Changes to a minibinder against a bacterial sorting-domain protein

The target is a bacterial IPTL-CTERM protein sorting domain-containing protein.

Target sequence: MKKLIIYIAILLFANVAMRADWGLFEAMISTQPVYNITNNSAISGGSINLTVDDNDVTEKGVVWSTSTMPTTLVNNGITEQGPGPTSGNSTIFASNLTGMQLGTKYYVRAYMVNVDGTFYGQQRIFTTIPTLGEWGLIALGLLFASFGGWFVMRKMM

Starting minibinder: DEEERLEYPLKFLEAPDGKKRYYNAIFESGDARQDVIIKAEDEEEFLKRVKKIAKKMSKRFPNLKVTYFDPNGKEIAEVIVD

The two are predicted to dock like this:
Amino acid sequence: MKKLIIYIAILLFANVAMRADWGLFEAMISTQPVYNITNNSAISGGSINLTVDDNDVTEKGVVWSTSTMPTTLVNNGITEQGPGPTSGNSTIFASNLTGMQLGTKYYVRAYMVNVDGTFYGQQRIFTTIPTLGEWGLIALGLLFASFGGWFVMRKMM
Amino acid sequence: DEEERLEYPLKFLEAPDGKKRYYNAIFESGDARQDVIIKAEDEEEFLKRVKKIAKKMSKRFPNLKVTYFDPNGKEIAEVIVD
């Protein structure tokens, strides 16, 4: 019985510690990781967390650019994914980044709009996949490295 | 999946009519950061609106630091909100 009480106390303490770390990520809006990167597209999004004191979101999405710190006013692309959440609520949304140039470095930020202004999540950086031609040069380099290794191994055998 | 730190200051913007009405504010507490762009007719309106946002944010973020920028990206002030 005493061991069970101690075990429960340790679990409760661990929960408090995790909630403290979780609190450090309770920004009003944060930018989701970038994934499914192609030569002209990627997926990102945003996470919005409102308290009851925060105003309703009237528009949300992501912005991206080849220049750092894109905004809804200056960007190479933007999504407009509608209102929500309302005060005291949270949401996570995914965004399709399209029309990008191949083999190009991009900066992306999630955004949300309310009556107070436009709020931006942290900037994330990614590079689109180059063409087969560029990958052809990488493949040639790997081929030469493999040929060199095979040639050395043949001589040792 | 790595978060990149945001650079200071944010790029400033002009309104379509050439008037500089877009102001930046950055709110920080520990590792948390929130960037905000506010359209205001002048600096006085901007500072009033940022103060209202900071009051709301201070309820959830202790030792909130607010950095104010003008439309040209020049830092106006830096304030700690208790």

All structures here are predicted, and the binding outcomes are computed from them rather than measured.

1. After Glu2Arg + Gln34Arg + Phe61Glu, predicted affinity falls far below that of the reference, the best design so far and for now the starting one. In the reference, binder Gln34, on the second strand, hydrogen-bonds to the backbone of target Met28, Ile29 and Tyr120, while Phe61 rests against target Glu26. Arginine may not fit the first site, and glutamate could be repelled at the second, but the variant has no reliable model to check this against.

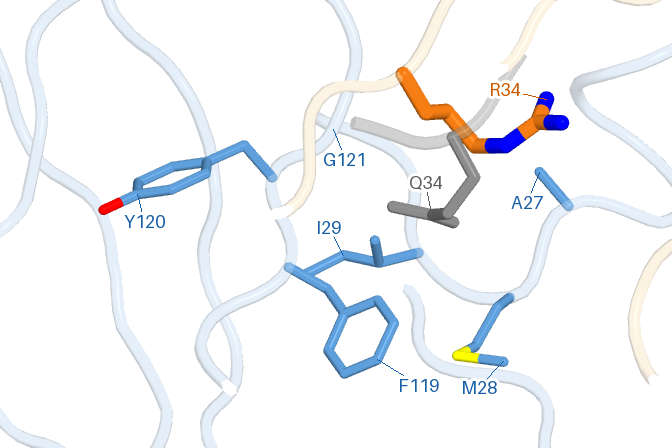
Gln34Arg near target Met28, Ile29 and Tyr120, with the old side chain gray, the new one orange and target residues blue. Each close-up shows one of several predicted models, with close polar atoms joined by dashes; only those that persist from model to model count as bonds in the text.

2. With Leu13Met + Arg60Lys, the modelled hold is about as firm as the reference's. Binder Met13 loses leucine's contact with target Thr71. On the helix, Arg60 reached the target's Asn49 backbone, Thr51 and Asp54, whereas lysine only grazes Thr51. New backbone hydrogen bonds from binder Arg33 to target Phe25 and Ala27 may compensate.

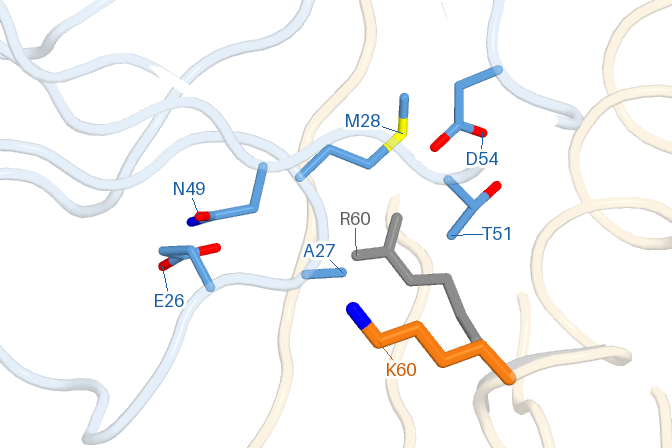
Arg60Lys with target Asn49, Thr51 and Asp54.

3. For Tyr22Asn + Arg60Ala, predicted binding deteriorates. Binder Asn22, on the first strand, still meets target Leu73, but Ala60 keeps none of arginine's contacts and the binder shifts. Position 60 may need a long or positive side chain, though losing the ring at 22 could also matter.

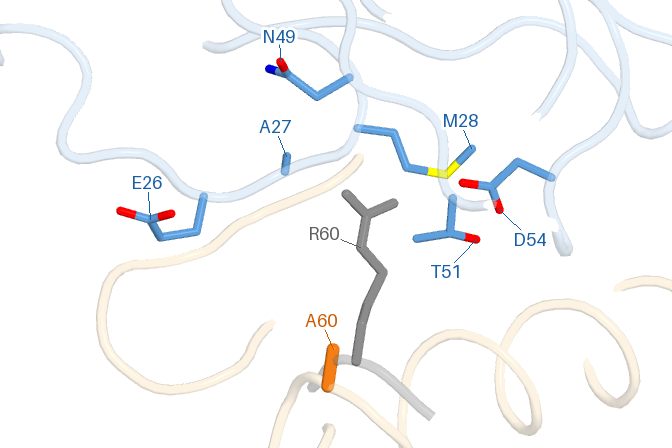
Arg60Ala with target Asn49, Thr51 and Asp54.

4. Ile38Val + Ile53His + Phe61Tyr is predicted to reduce affinity sharply. In the reference, binder Ile53 leans from the helix onto target Asp116, which Ile38 brushes from the strand, and Phe61 lies by target Glu26. Altering both isoleucines might disturb how helix and strand fit together, but no placement of this variant is trustworthy.

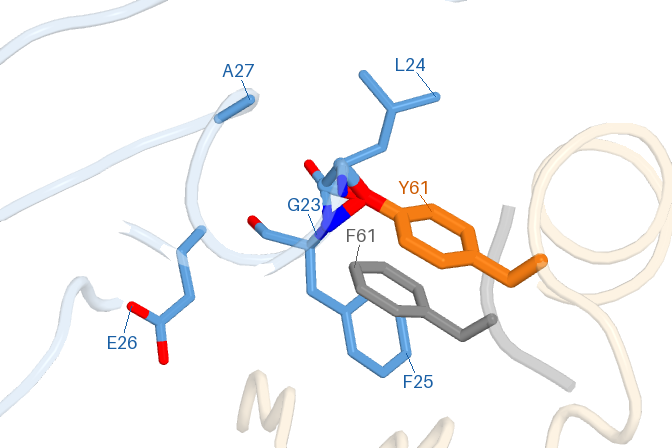
Phe61Tyr beside target Phe25, Glu26 and Ala27.

5. Glu4Gln + Leu6Met + Lys11Glu is probably neutral for predicted binding. All three lie in the binder's N-terminal loop. As the binder shifts, Met6 loses leucine's contact with target Met69, Gln4 skims target Gln123, and position 11 stays clear. The Met69 contact looks dispensable.

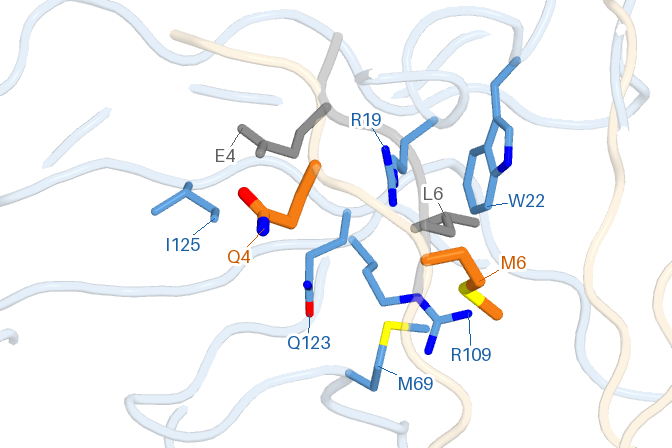
Leu6Met and Glu4Gln near target Met69 and Gln123, with the old binder laid onto the new pose.

6. Predicted affinity after Leu6Ile + Lys59Asn is essentially unchanged. Binder Ile6 sits against target Met69 as leucine did. On the helix, Asn59 replaces lysine's salt bridge to target Asp53 with a hydrogen bond, so a neutral donor seems an adequate partner for that carboxylate.

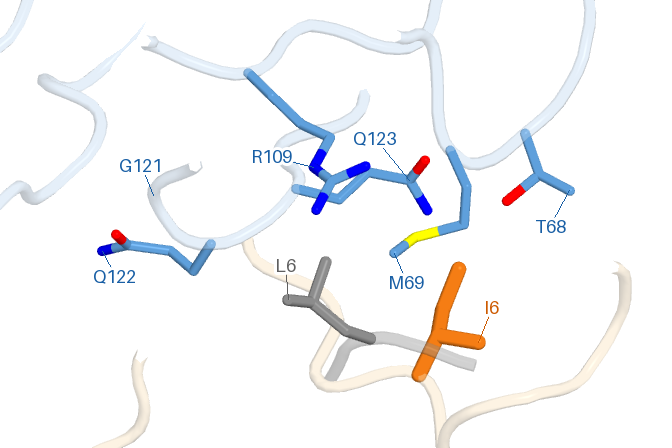
Leu6Ile near target Thr68, Met69 and Gln123.

7. Judged against the reference, Leu6Glu + Asp35Met holds the target about equally well in the prediction. Binder Glu6 leaves target Met69 and just reaches Thr68. Met35 gives up the salt bridge to target Arg109 but lies along Arg109 and Tyr120, keeping the backbone hydrogen bond to Tyr120. Nonpolar contact apparently can stand in for the charge pair.

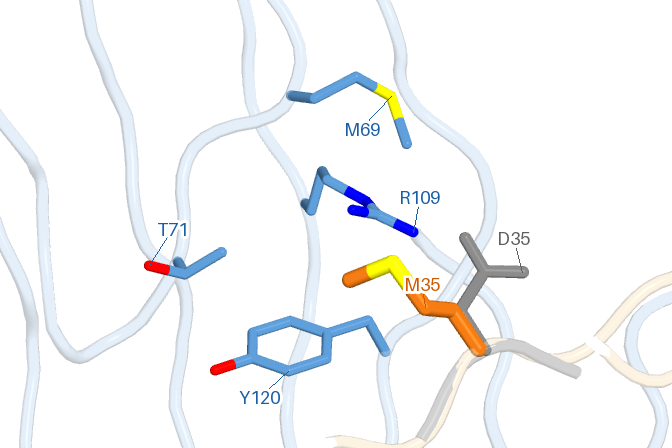
Asp35Met with target Arg109 and Tyr120.

8. With Val36Ala + Ile53Thr, computed binding weakens. Binder Ala36 still touches target Phe119, and Thr53 meets that ring where isoleucine met Asp116. The binder shifts, and its Arg60 comes off target Thr51. Both new side chains offer less hydrocarbon, so they probably cover Phe119 and support the binder's core less well.

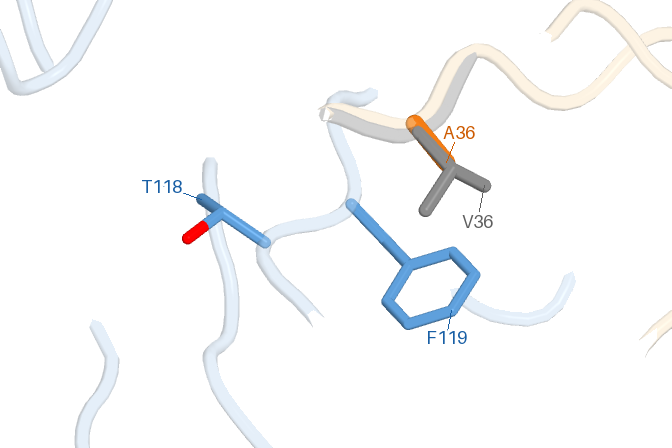
Val36Ala with target Thr118 and Phe119.

9. Glu2Tyr + Glu7Leu is predicted to leave affinity about where it is. Neither glutamate had a lasting contact. Binder Tyr2 now finds target Ile6, while Leu7 stays free. In the shifted complex, binder Lys11 gains target Val74 and Arg60 loses its bond to the target's Asn49 backbone, so these peripheral exchanges may cancel.

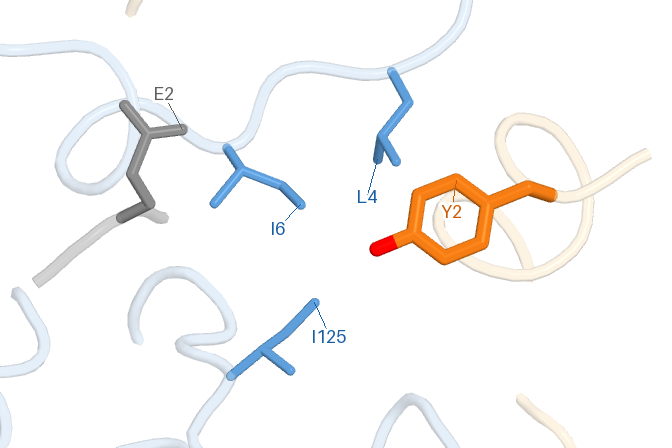
Glu2Tyr near target Leu4, Ile6 and Ile125, with the old binder laid onto the new pose.

10. Gln34Glu + Ile53Leu + Arg60Leu is probably a much worse binder, going by the prediction, and no dependable complex emerges. Glutamate has glutamine's shape but cannot donate side-chain hydrogen bonds to the target's backbone carbonyls. Binder Leu60 likewise cannot pair with target Asp54, and Leu53 alters the shape facing target Asp116. Any of these could contribute.

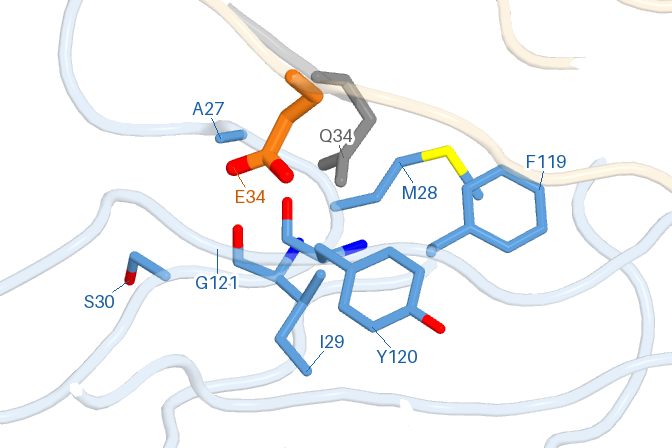
Gln34Glu near target Met28, Ile29 and Tyr120, with the variant laid onto the earlier design's pose.

11. Predicted affinity after Glu7Pro + Phe61Tyr improves, and this variant becomes the reference. Binder Tyr61 lies against target Ala27, where phenylalanine met Glu26. The binder shifts, and Arg60 loses its bond to the target's Asn49 backbone. Pro7 makes no lasting contact but may stiffen its loop, so the credit cannot be divided. Tyr61 was also in variant 4, which points to the isoleucine changes as the trouble there.

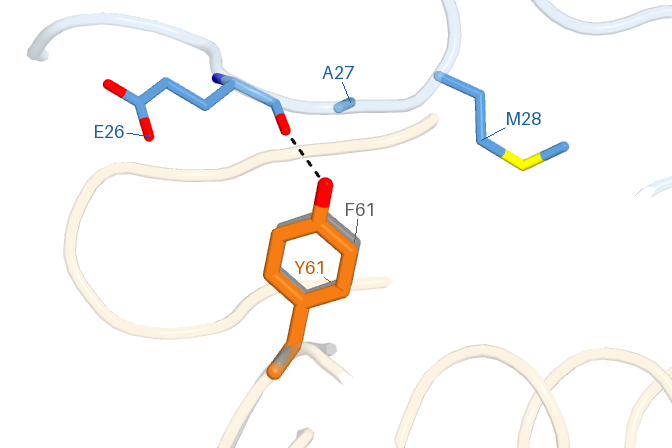
Phe61Tyr with target Glu26, Ala27 and Met28.

12. With Glu3Arg + Leu6Ile + Gln34Asn, the modelled hold is about level with the new reference. Binder Asn34 keeps the hydrogen bonds to the backbone of target Met28, Ile29 and Tyr120, though it loses glutamine's packing with Ala27 and Phe119. Binder Arg3 is free, and Ile6 brushes target Met69 where leucine now met Val74. Taken with the arginine and glutamate variants, this suggests the amide matters more at 34 than its exact reach.

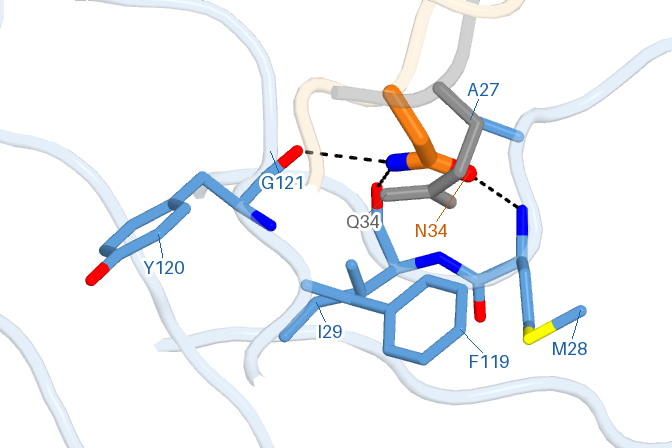
Gln34Asn with target Met28, Ile29, Phe119 and Tyr120.

13. For Tyr8Glu + Val36Ser, predicted binding declines. Binder Glu8 makes glancing contact with target Thr68 and Met69, where tyrosine had no steady partner. Ser36 remains against target Phe119, but a small polar group is probably a poor replacement for valine's methyls, in line with the alanine variant. Losing Tyr8 may also count.

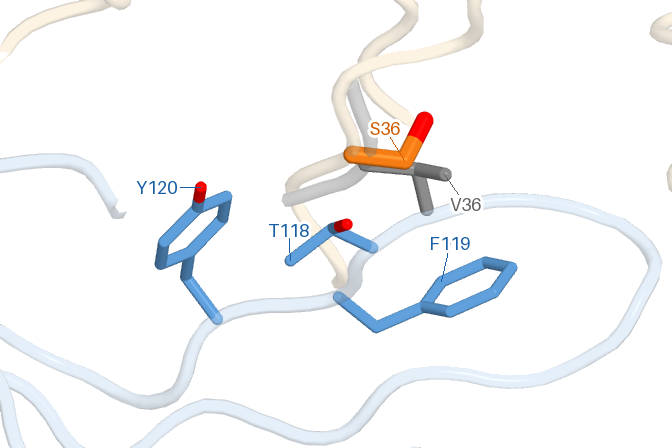
Val36Ser with target Thr118, Phe119 and Tyr120.

14. Arg5Asn + Ile38Gln + Ile53Val is predicted to cut affinity severely, leaving no credible docked structure. Binder Arg5 had no steady contact, so suspicion falls on the two isoleucines by target Asp116, as in variant 4. Making one polar and shortening the other could loosen the binder's own packing.

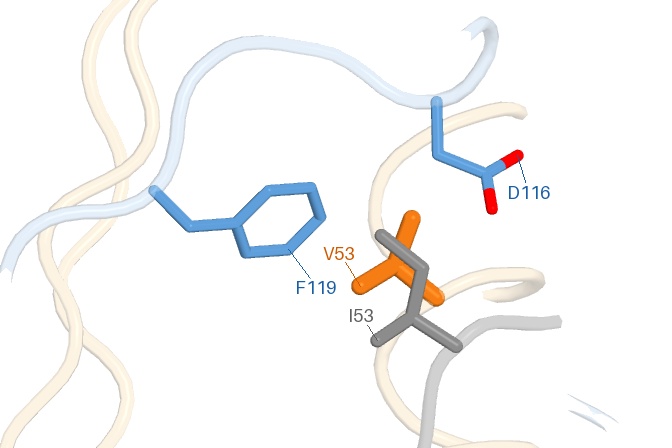
Ile53Val with target Asp116 and Phe119.

15. Tyr22Ile + Asp35Gln + Ile53Trp is probably far weaker in predicted binding, and its position on the target is uncertain. The changes remove the binder's ring beside target Leu73 and its charge opposite Arg109, and add bulk by Asp116. Since methionine was tolerated at 35, the lost salt bridge alone is an unlikely explanation. Crowding by Trp53 is plausible.

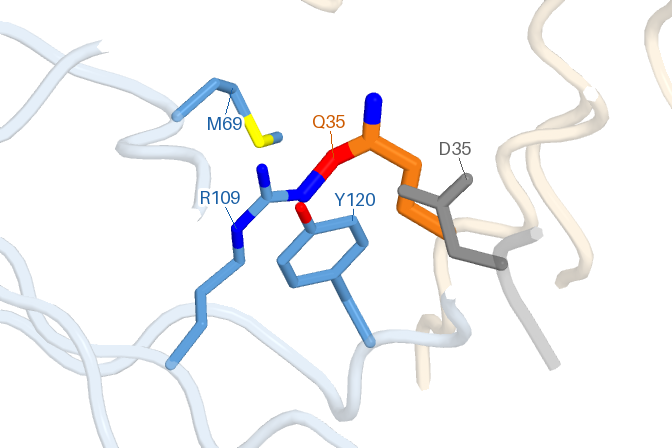
Asp35Gln with target Met69, Arg109 and Tyr120.

16. Predicted affinity after Arg5Gln + Lys52Thr + Lys59Phe is reduced. Binder positions 5 and 52 stay off the target. Phe59 only grazes target Asp53, and the binder shifts, its Arg60 leaving target Thr51 but regaining Asn49. Unlike lysine or asparagine, phenylalanine offers Asp53 no hydrogen bond, which may explain the loss, although two other positive charges go with it.

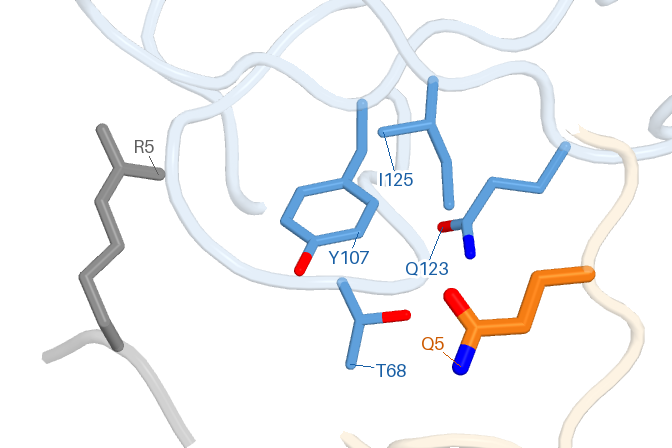
Arg5Gln near target Thr68, Tyr107 and Gln123, with the old binder laid onto the new pose.

17. Against the reference, the modelled hold of Leu13Phe + Val36Gly is far looser. Binder Phe13 spreads over target Thr71, Leu73 and Val74, where leucine only skimmed Leu73, but Gly36 scarcely reaches target Thr118 and Phe119. Glycine removes the side chain and favors a strand poorly, which probably outweighs the added loop contacts.

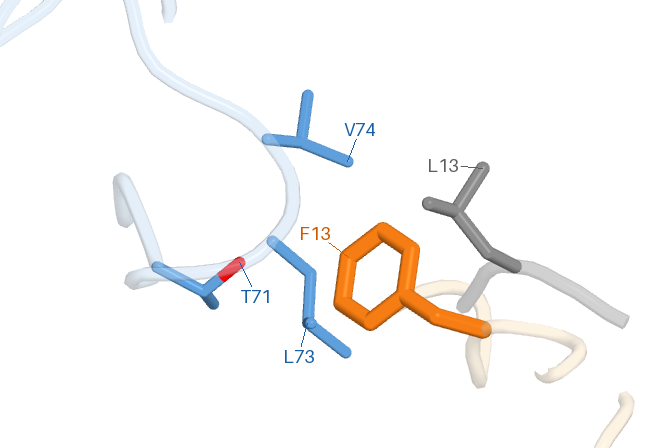
Leu13Phe with target Thr71, Leu73 and Val74.

18. With Leu13Ile + Ile38Leu, computed binding worsens. Binder Ile13 settles on target Thr71 and Leu73, while Leu38 lightly touches target Asp116 and Gly117. The binder shifts, and its Arg49 loses a hydrogen bond to the target's Val115 backbone. With gains as well as losses, the contacts give no clear explanation, though isoleucine's particular shape may matter at 38.

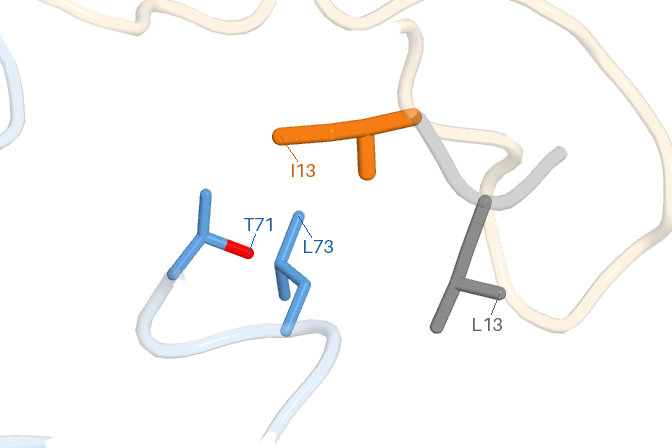
Leu13Ile with target Thr71 and Leu73, with the old binder laid onto the new pose.

19. Glu4Gly + Leu6Ala + Leu13Pro is predicted to enhance affinity, and it becomes the reference. Binder Gly4 brushes target Met69 and Gln123, Ala6 rests on Met69 where leucine met Val74, and Pro13 sits more fully against Leu73. The binder shifts, and Arg60 loses its salt bridge to target Asp54. Smaller residues and a second proline may help the loop settle, but no single change can be credited.

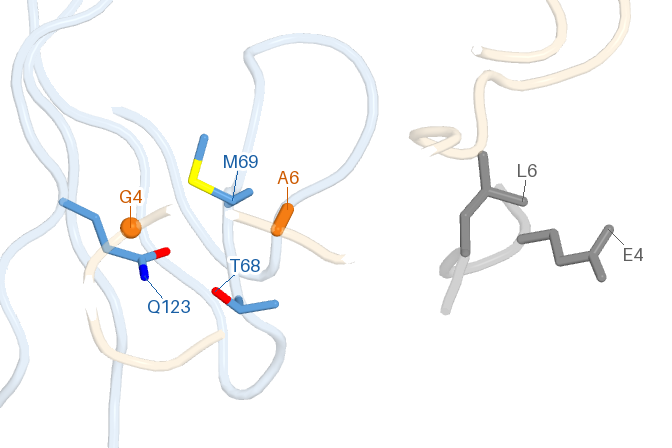
Leu6Ala and Glu4Gly with target Thr68, Met69 and Gln123, with the old binder laid onto the new pose.

Variant 19 is the best design overall, with a confidently modelled interface and better predicted binding than the start. It carries Glu4Gly + Leu6Ala + Glu7Pro + Leu13Pro + Phe61Tyr.

Final minibinder: DEEGRAPYPLKFPEAPDGKKRYYNAIFESGDARQDVIIKAEDEEEFLKRVKKIAKKMSKRYPNLKVTYFDPNGKEIAEVIVD

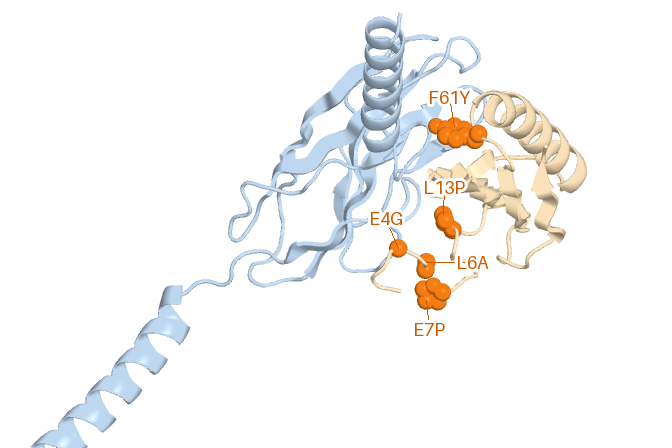
The whole final complex, with the target pale blue, the binder pale orange and side chains that differ from the start as orange spheres.

The predictions favor a binder that pairs its second strand with the target's backbone: Arg33 with target Phe25 and Ala27, Asp35 with Tyr120, and Ile37 with Thr118. Along that strand they favor an amide at 34, glutamine or asparagine, and valine at 36 against target Phe119. Position 35 accepts aspartate or methionine opposite target Arg109. Charged residues at 34 and smaller ones at 36 are best avoided, as is replacing Ile38 or Ile53. Every such variant has weaker predicted binding, although each carries other changes too.

On the helix, the models favor positive or hydrogen-bonding side chains facing the target's aspartates: Arg49 and Lys56 at Asp116, and lysine or asparagine at 59 for Asp53. Arginine or lysine suits 60, near target Thr51, and nonpolar residues at 59 or 60 appear only in variants predicted to be weaker. Just beyond the helix, Tyr61 rests on target Ala27 and hydrogen-bonds to its backbone in the final model.

The binder's N-terminal loop is more forgiving, and extra bulk there brings no evident gain. The predictions favor small residues at 4 and 6 together with prolines at 7 and 13, laying the loop over target Thr68, Met69 and Leu73, with binder Phe12 and Tyr22 also covering Leu73.